# Fitting a minibinder to the BACK domain of Kelch-like protein 7

Our target was the BACK domain of human Kelch-like protein 7. The site was mostly helical, a hydrophobic surface with acidic residues along one edge.

The target sequence: CLGISVLAECLDCPELKATADDFIHQHFTEVYKTDEFLQLDVKRVTHLLNQDTLTVRAEDQVYDAAVRWLKYDEPNRQPFMVDILAKVRFPLISKNFLSKTVQ

The starting binder, 90 residues long: SMVMAAIRVVEDFMNYSPSMKKIYLPLFIQALRMFVKKLRKIAKKLSKHRRKKLRKLIRKLVKRINNFDYKNEQDSIEIIKLMYEIRDIV

All structures and changes in binding here came from computation, not measurement.

At the start, the binder's first helix lay against target Leu7 and Leu11, and its second covered target Ile4, Leu16 and Phe23. Each variant was built on the running best and compared with it.

## The hydrophobic centre and its rim

We began with V9Y + I23S + Y24V + L27E, which was predicted to be damaging. Binder Leu27 had nestled among target Ile4, Thr19, Ala20 and Phe23, where burying a charge would plausibly be costly. But the variant could not be placed reliably, and any of the replacements might have contributed.

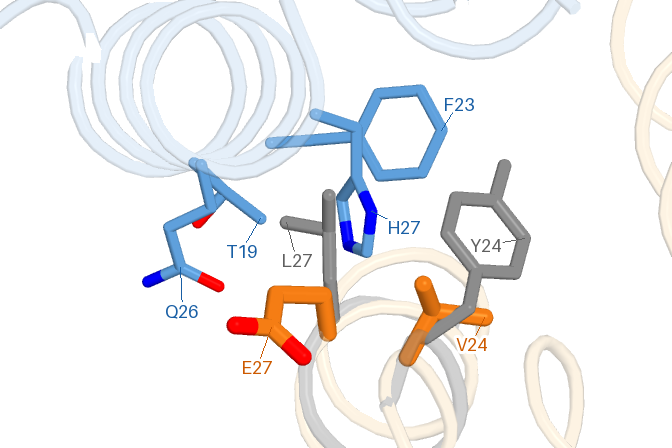
L27E and Y24V near target Thr19, Phe23 and His27, with the old binder overlaid on the new pose, old side chains gray, new ones orange and target residues blue. These views use one predicted model apiece and draw its polar contacts as dashes; a bond that most other predictions lack is treated as absent in the text.

Next, Y16N + I23H + Q30V + M34Y was predicted to be tolerated, without gain. Binder loop position 16 lost its hydrogen bonds to target Glu36 and the Cys1 backbone. Perhaps in compensation, binder His23 and Tyr34 hydrogen-bonded to target His27 and Glu15, respectively.

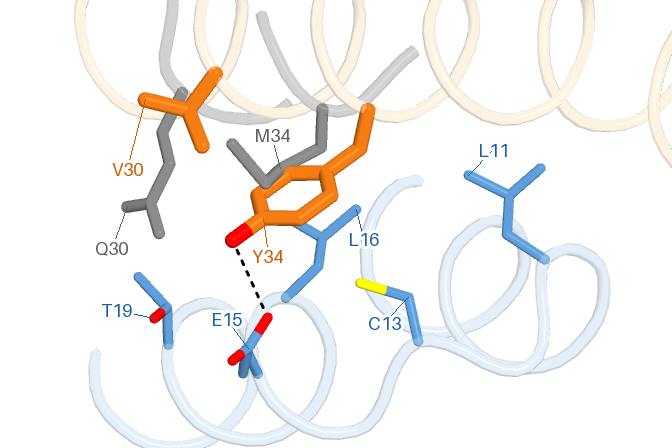
M34Y and Q30V beside target Cys13, Glu15 and Leu16.

A5I + V9L + I23T + L27V was expected to make little difference. The larger binder Ile5 reached target Cys10, while the smaller Val27 let go of target Thr19. Binder positions 9 and 27 stayed aliphatic, which may have preserved the central fit.

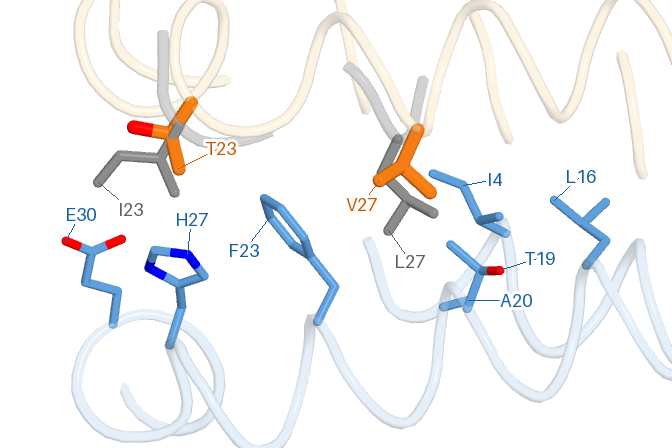
L27V and I23T with target Ile4, Ala20, Phe23 and His27.

M2T + R8H + D12Y + L27F was expected to hurt. Binder Met2 had touched target Leu11, and binder Arg8 had hydrogen-bonded to target Gln39. Those contacts may have suffered, or the new phenylalanine may have crowded the centre, but the modelled complex was too uncertain to say.

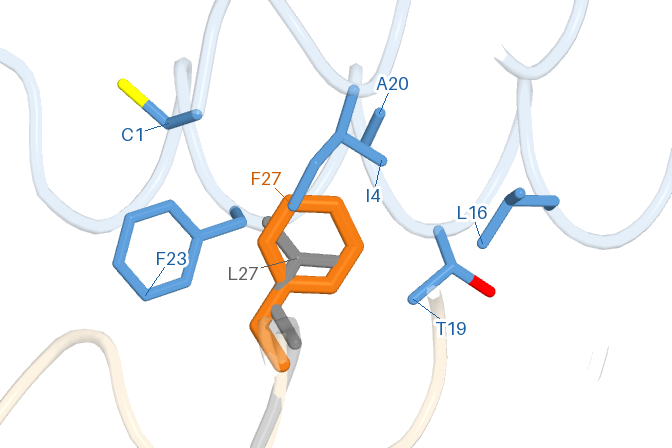
L27F among target Ile4, Thr19, Ala20 and Phe23.

M2Y + A5M + A31W was predicted to be severely damaging. Binder Ala31 had sat against target Ile4 and Leu16, where tryptophan probably lacked room. That remained an inference, since the first helix changed too and no dependable arrangement emerged.

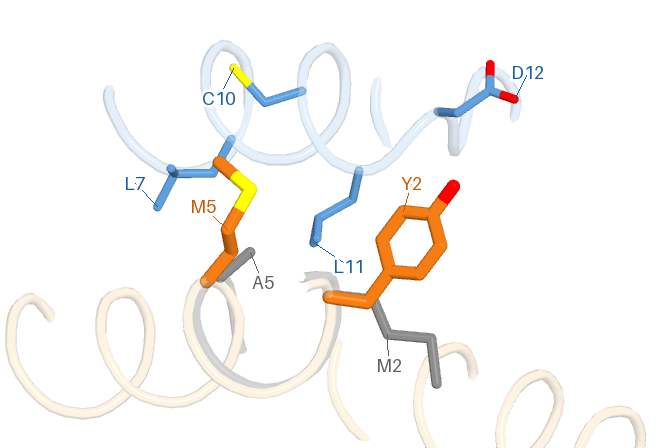
A5M and M2Y near target Leu7, Cys10 and Leu11, with the old binder overlaid on the new pose.

The combination M2L + D12H + L27S was also expected to hurt. Its contacts were uncertain, though a small, polar serine seemed a poor substitute for the leucine that had covered target Ile4 and Phe23.

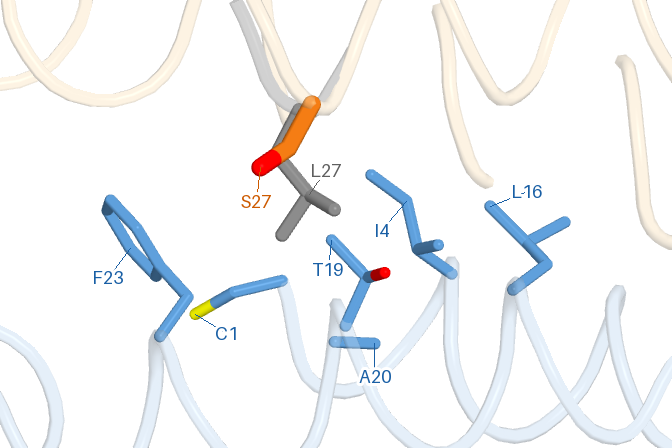
L27S facing target Ile4, Ala20 and Phe23.

## Along the second helix

A single replacement, I23W, was predicted to be damaging. The binder's isoleucine had rested on target Phe23 and His27. With tryptophan, the binder found no convincing placement, suggesting that this rim could not accommodate so large a ring system.

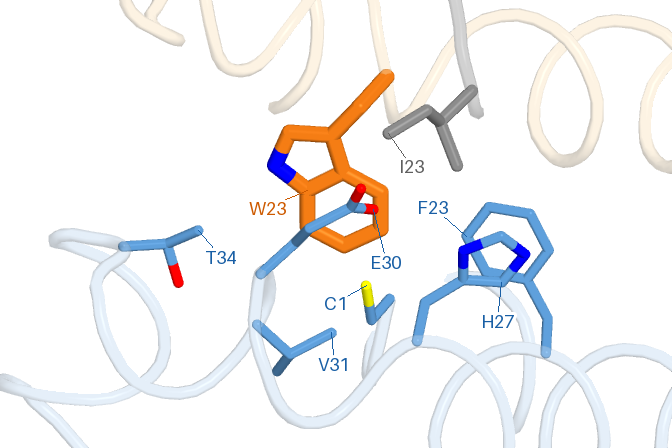
I23W beside target Phe23, His27 and Glu30.

For Q30L + E85K, the prediction was neutral. Binder Leu30 kept glutamine's contact with target Leu16 and added Thr19. Position 85, on the binder's fourth helix, made no lasting target contact with either charge.

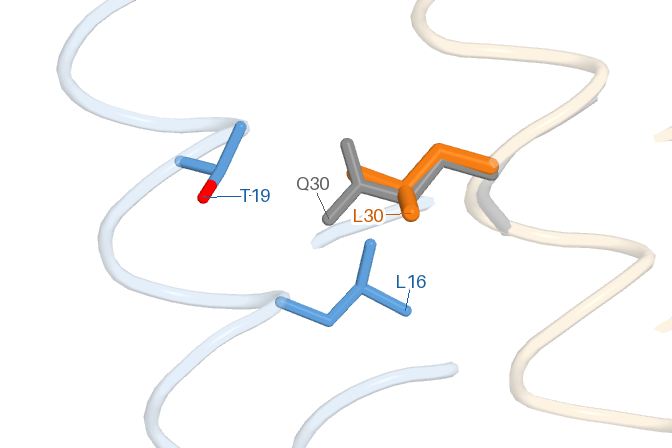
Q30L with target Leu16 and Thr19.

M20L alone was expected to hurt, though with some doubt. Binder Met20 had leaned on target Phe23, whereas leucine met target Thr34 instead. A flexible, unbranched chain may have reached the aromatic ring more easily.

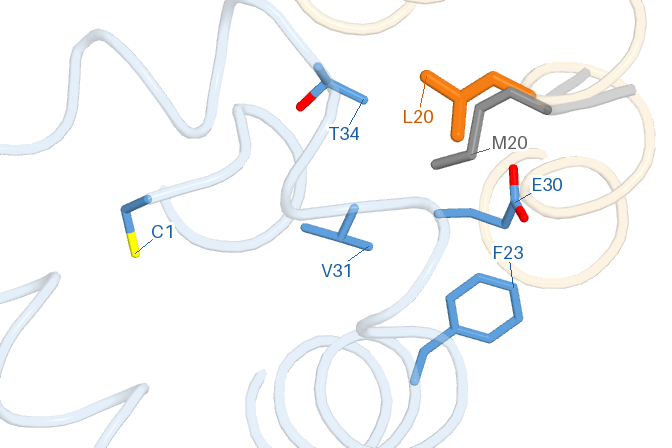
M20L near target Phe23 and Thr34.

M34E + E85K was predicted to be tolerated but no better, so the starting design remained the running best. Binder Glu34 lay against target Cys13 and Leu16 as methionine had, presumably using its methylene groups while leaving its charge exposed.

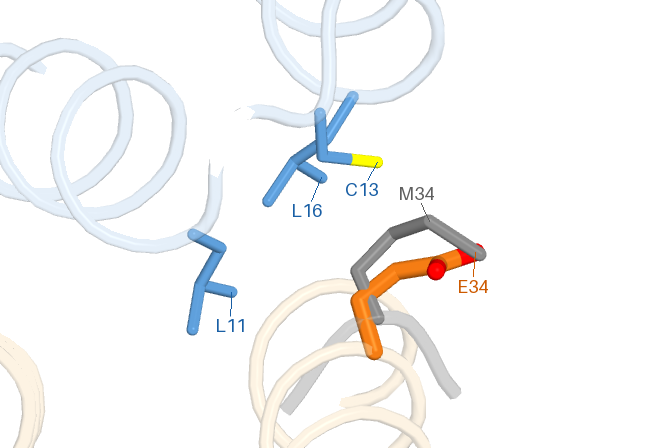
M34E beside target Leu11, Cys13 and Leu16.

I23K + Y24F + M34E was predicted to be advantageous and became the running best. Binder Lys23 traded isoleucine's contacts for a salt bridge with target Glu30. Binder Phe24, lacking tyrosine's hydroxyl, lost the hydrogen bond to the target Cys1 backbone but still touched Cys1 and Phe23. Since M34E had just appeared in a neutral variant, the other replacements were likelier contributors, though neither was isolated.

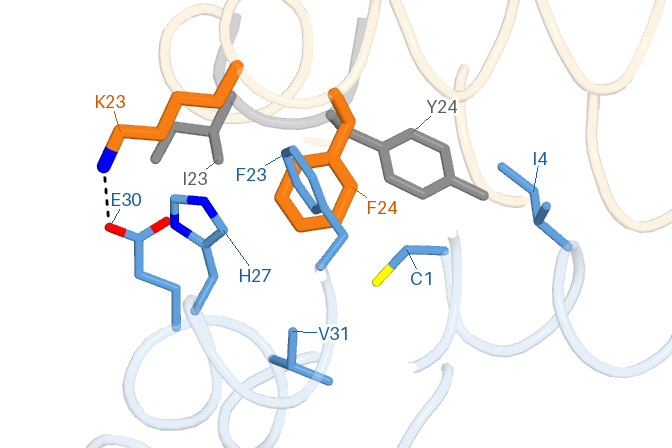
Y24F and I23K with target Cys1, Phe23 and Glu30.

On that new background, F28Y + K38A was expected neither to help nor to hurt, and was set aside. Either ring at binder position 28 only grazed target Ile4. Binder Ala38 gave up most of lysine's contact with target Leu11, apparently at little cost.

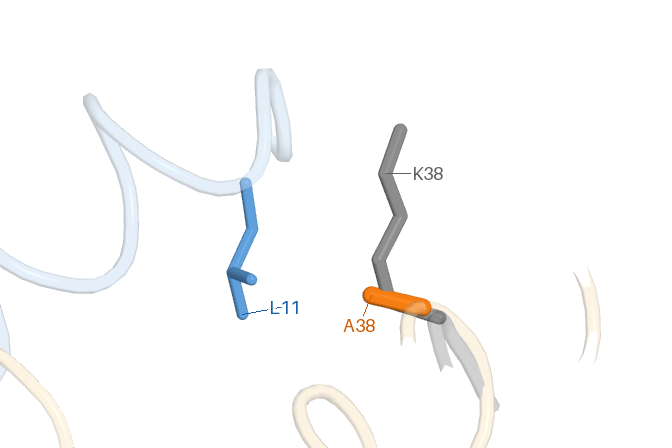
K38A next to target Leu11.

## The two ends of the interface

M2L + Q30T + E34Y + K38L was predicted to be damaging. Both new leucines still met target Leu11, but binder Thr30 only brushed target Leu16. Binder Ala5 and Ala6 also left target Leu7, and Arg8 lost target Gln39, hinting that the first helix had shifted.

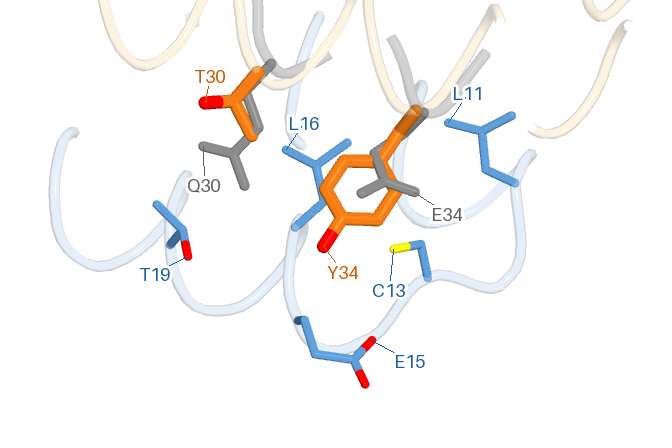
E34Y and Q30T near target Cys13 and Leu16.

A5L + D12N was expected to help slightly, and was carried forward. Where alanine had reached only target Leu7, binder Leu5 spanned Val6, Leu7 and Cys10. Binder Asp12 had held a negative charge near target Glu36, and neutral asparagine offered a hydrogen bond instead. Broader packing, relief of repulsion, or both could explain the gain.

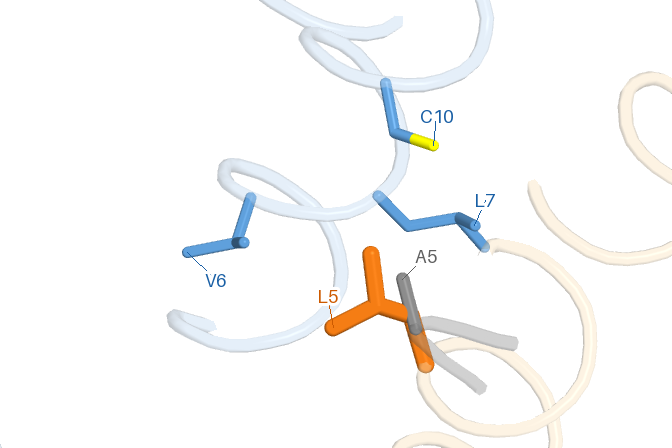
A5L against target Val6, Leu7 and Cys10.

Then came V3I + M14R + F28Y + Q30L, predicted to be slightly advantageous and adopted as the running best. Binder positions 3 and 14 stayed off the target, 28 still skimmed target Ile4, and 30 still met target Leu16. Leucine might have suited that hydrophobic neighbour, but Q30L and F28Y had each appeared in neutral variants, so the contacts left the gain unexplained.

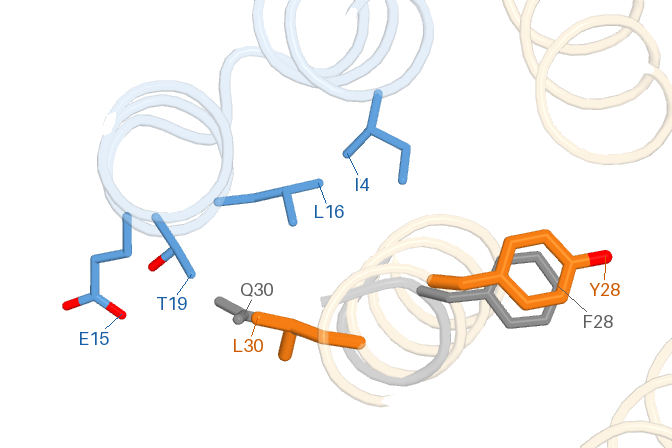
Q30L and F28Y with target Ile4, Leu16 and Thr19.

K23G + F24Y + E34Q + M83L was predicted to be tolerated, without benefit, and was not kept. Glycine removed the salt bridge to target Glu30, binder Gln34 retained target Leu16 but not Cys13, and binder position 83 stayed out of contact. The salt bridge was evidently dispensable here, unless another replacement offset its loss.

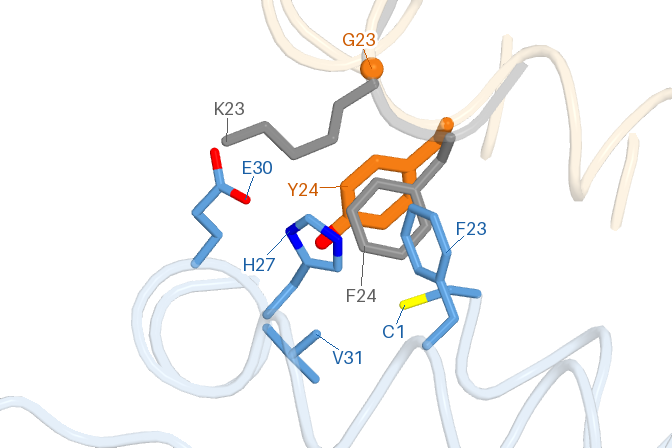
F24Y and K23G near target Phe23, His27 and Glu30.

On its own, F24S was expected to help slightly, and it was kept. The binder's phenylalanine had touched target Cys1, Phe23 and His27, while serine touched only Phe23. Binder Met20 and Lys23 now settled against that same target ring, so removing bulk may have let the neighbours fit more closely.

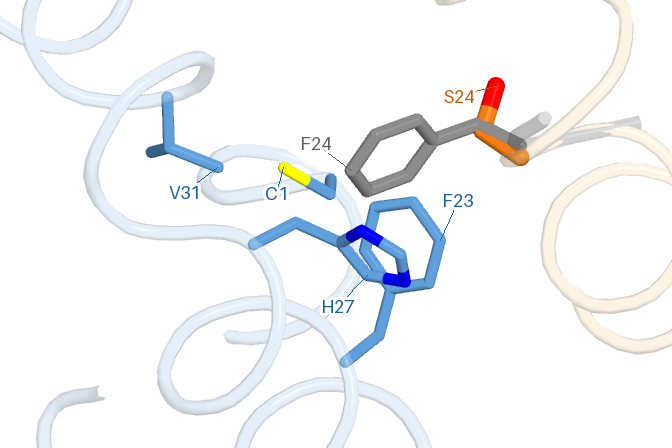
F24S beside target Cys1, Phe23 and His27.

## The interface as a whole

That last variant was the best overall. It was predicted to bind far better than the starting design, with moderate confidence in the modelled interface.

Its sequence: SMIMLAIRVVENFRNYSPSMKKKSLPLYILALREFVKKLRKIAKKLSKHRRKKLRKLIRKLVKRINNFDYKNEQDSIEIIKLMYEIRDIV

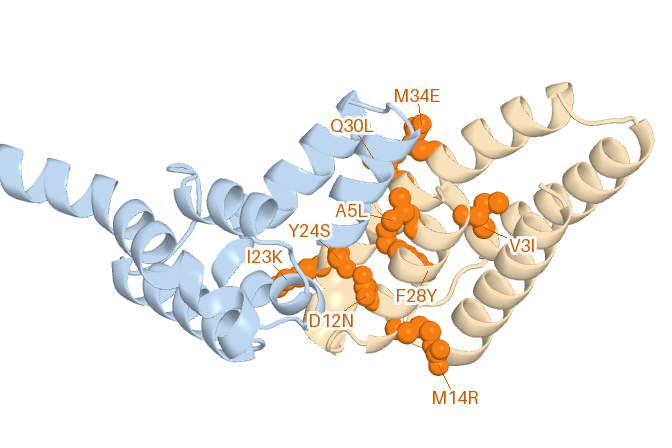
The final complex, with the target pale blue, the binder pale orange and side chains that differ from the start as orange spheres.

So what did this target want? The predictions favored a centre of modestly sized hydrophobic side chains: binder Val9 against target Gly3, Ile4 and Leu7, binder Leu27 between target Ile4 and Phe23, and a small Ala31 beside target Leu16. Around them, they favored leucine at binder position 5 and probably methionine at 20, and accepted leucine at 30 and glutamate at 34. At binder position 24, serine was slightly preferred to phenylalanine.

Along the acidic edge, the favored designs offered neutral or positive partners, with binder Asn12 and Tyr16 hydrogen-bonding to target Glu36 and binder Lys23 pairing with target Glu30, though none was shown to be essential.

The predictions argued against tryptophan at binder position 23 and probably leucine at 20. More tentatively, because those replacements came in groups, they discouraged bulk at 31 and charged, small polar or aromatic side chains at 27.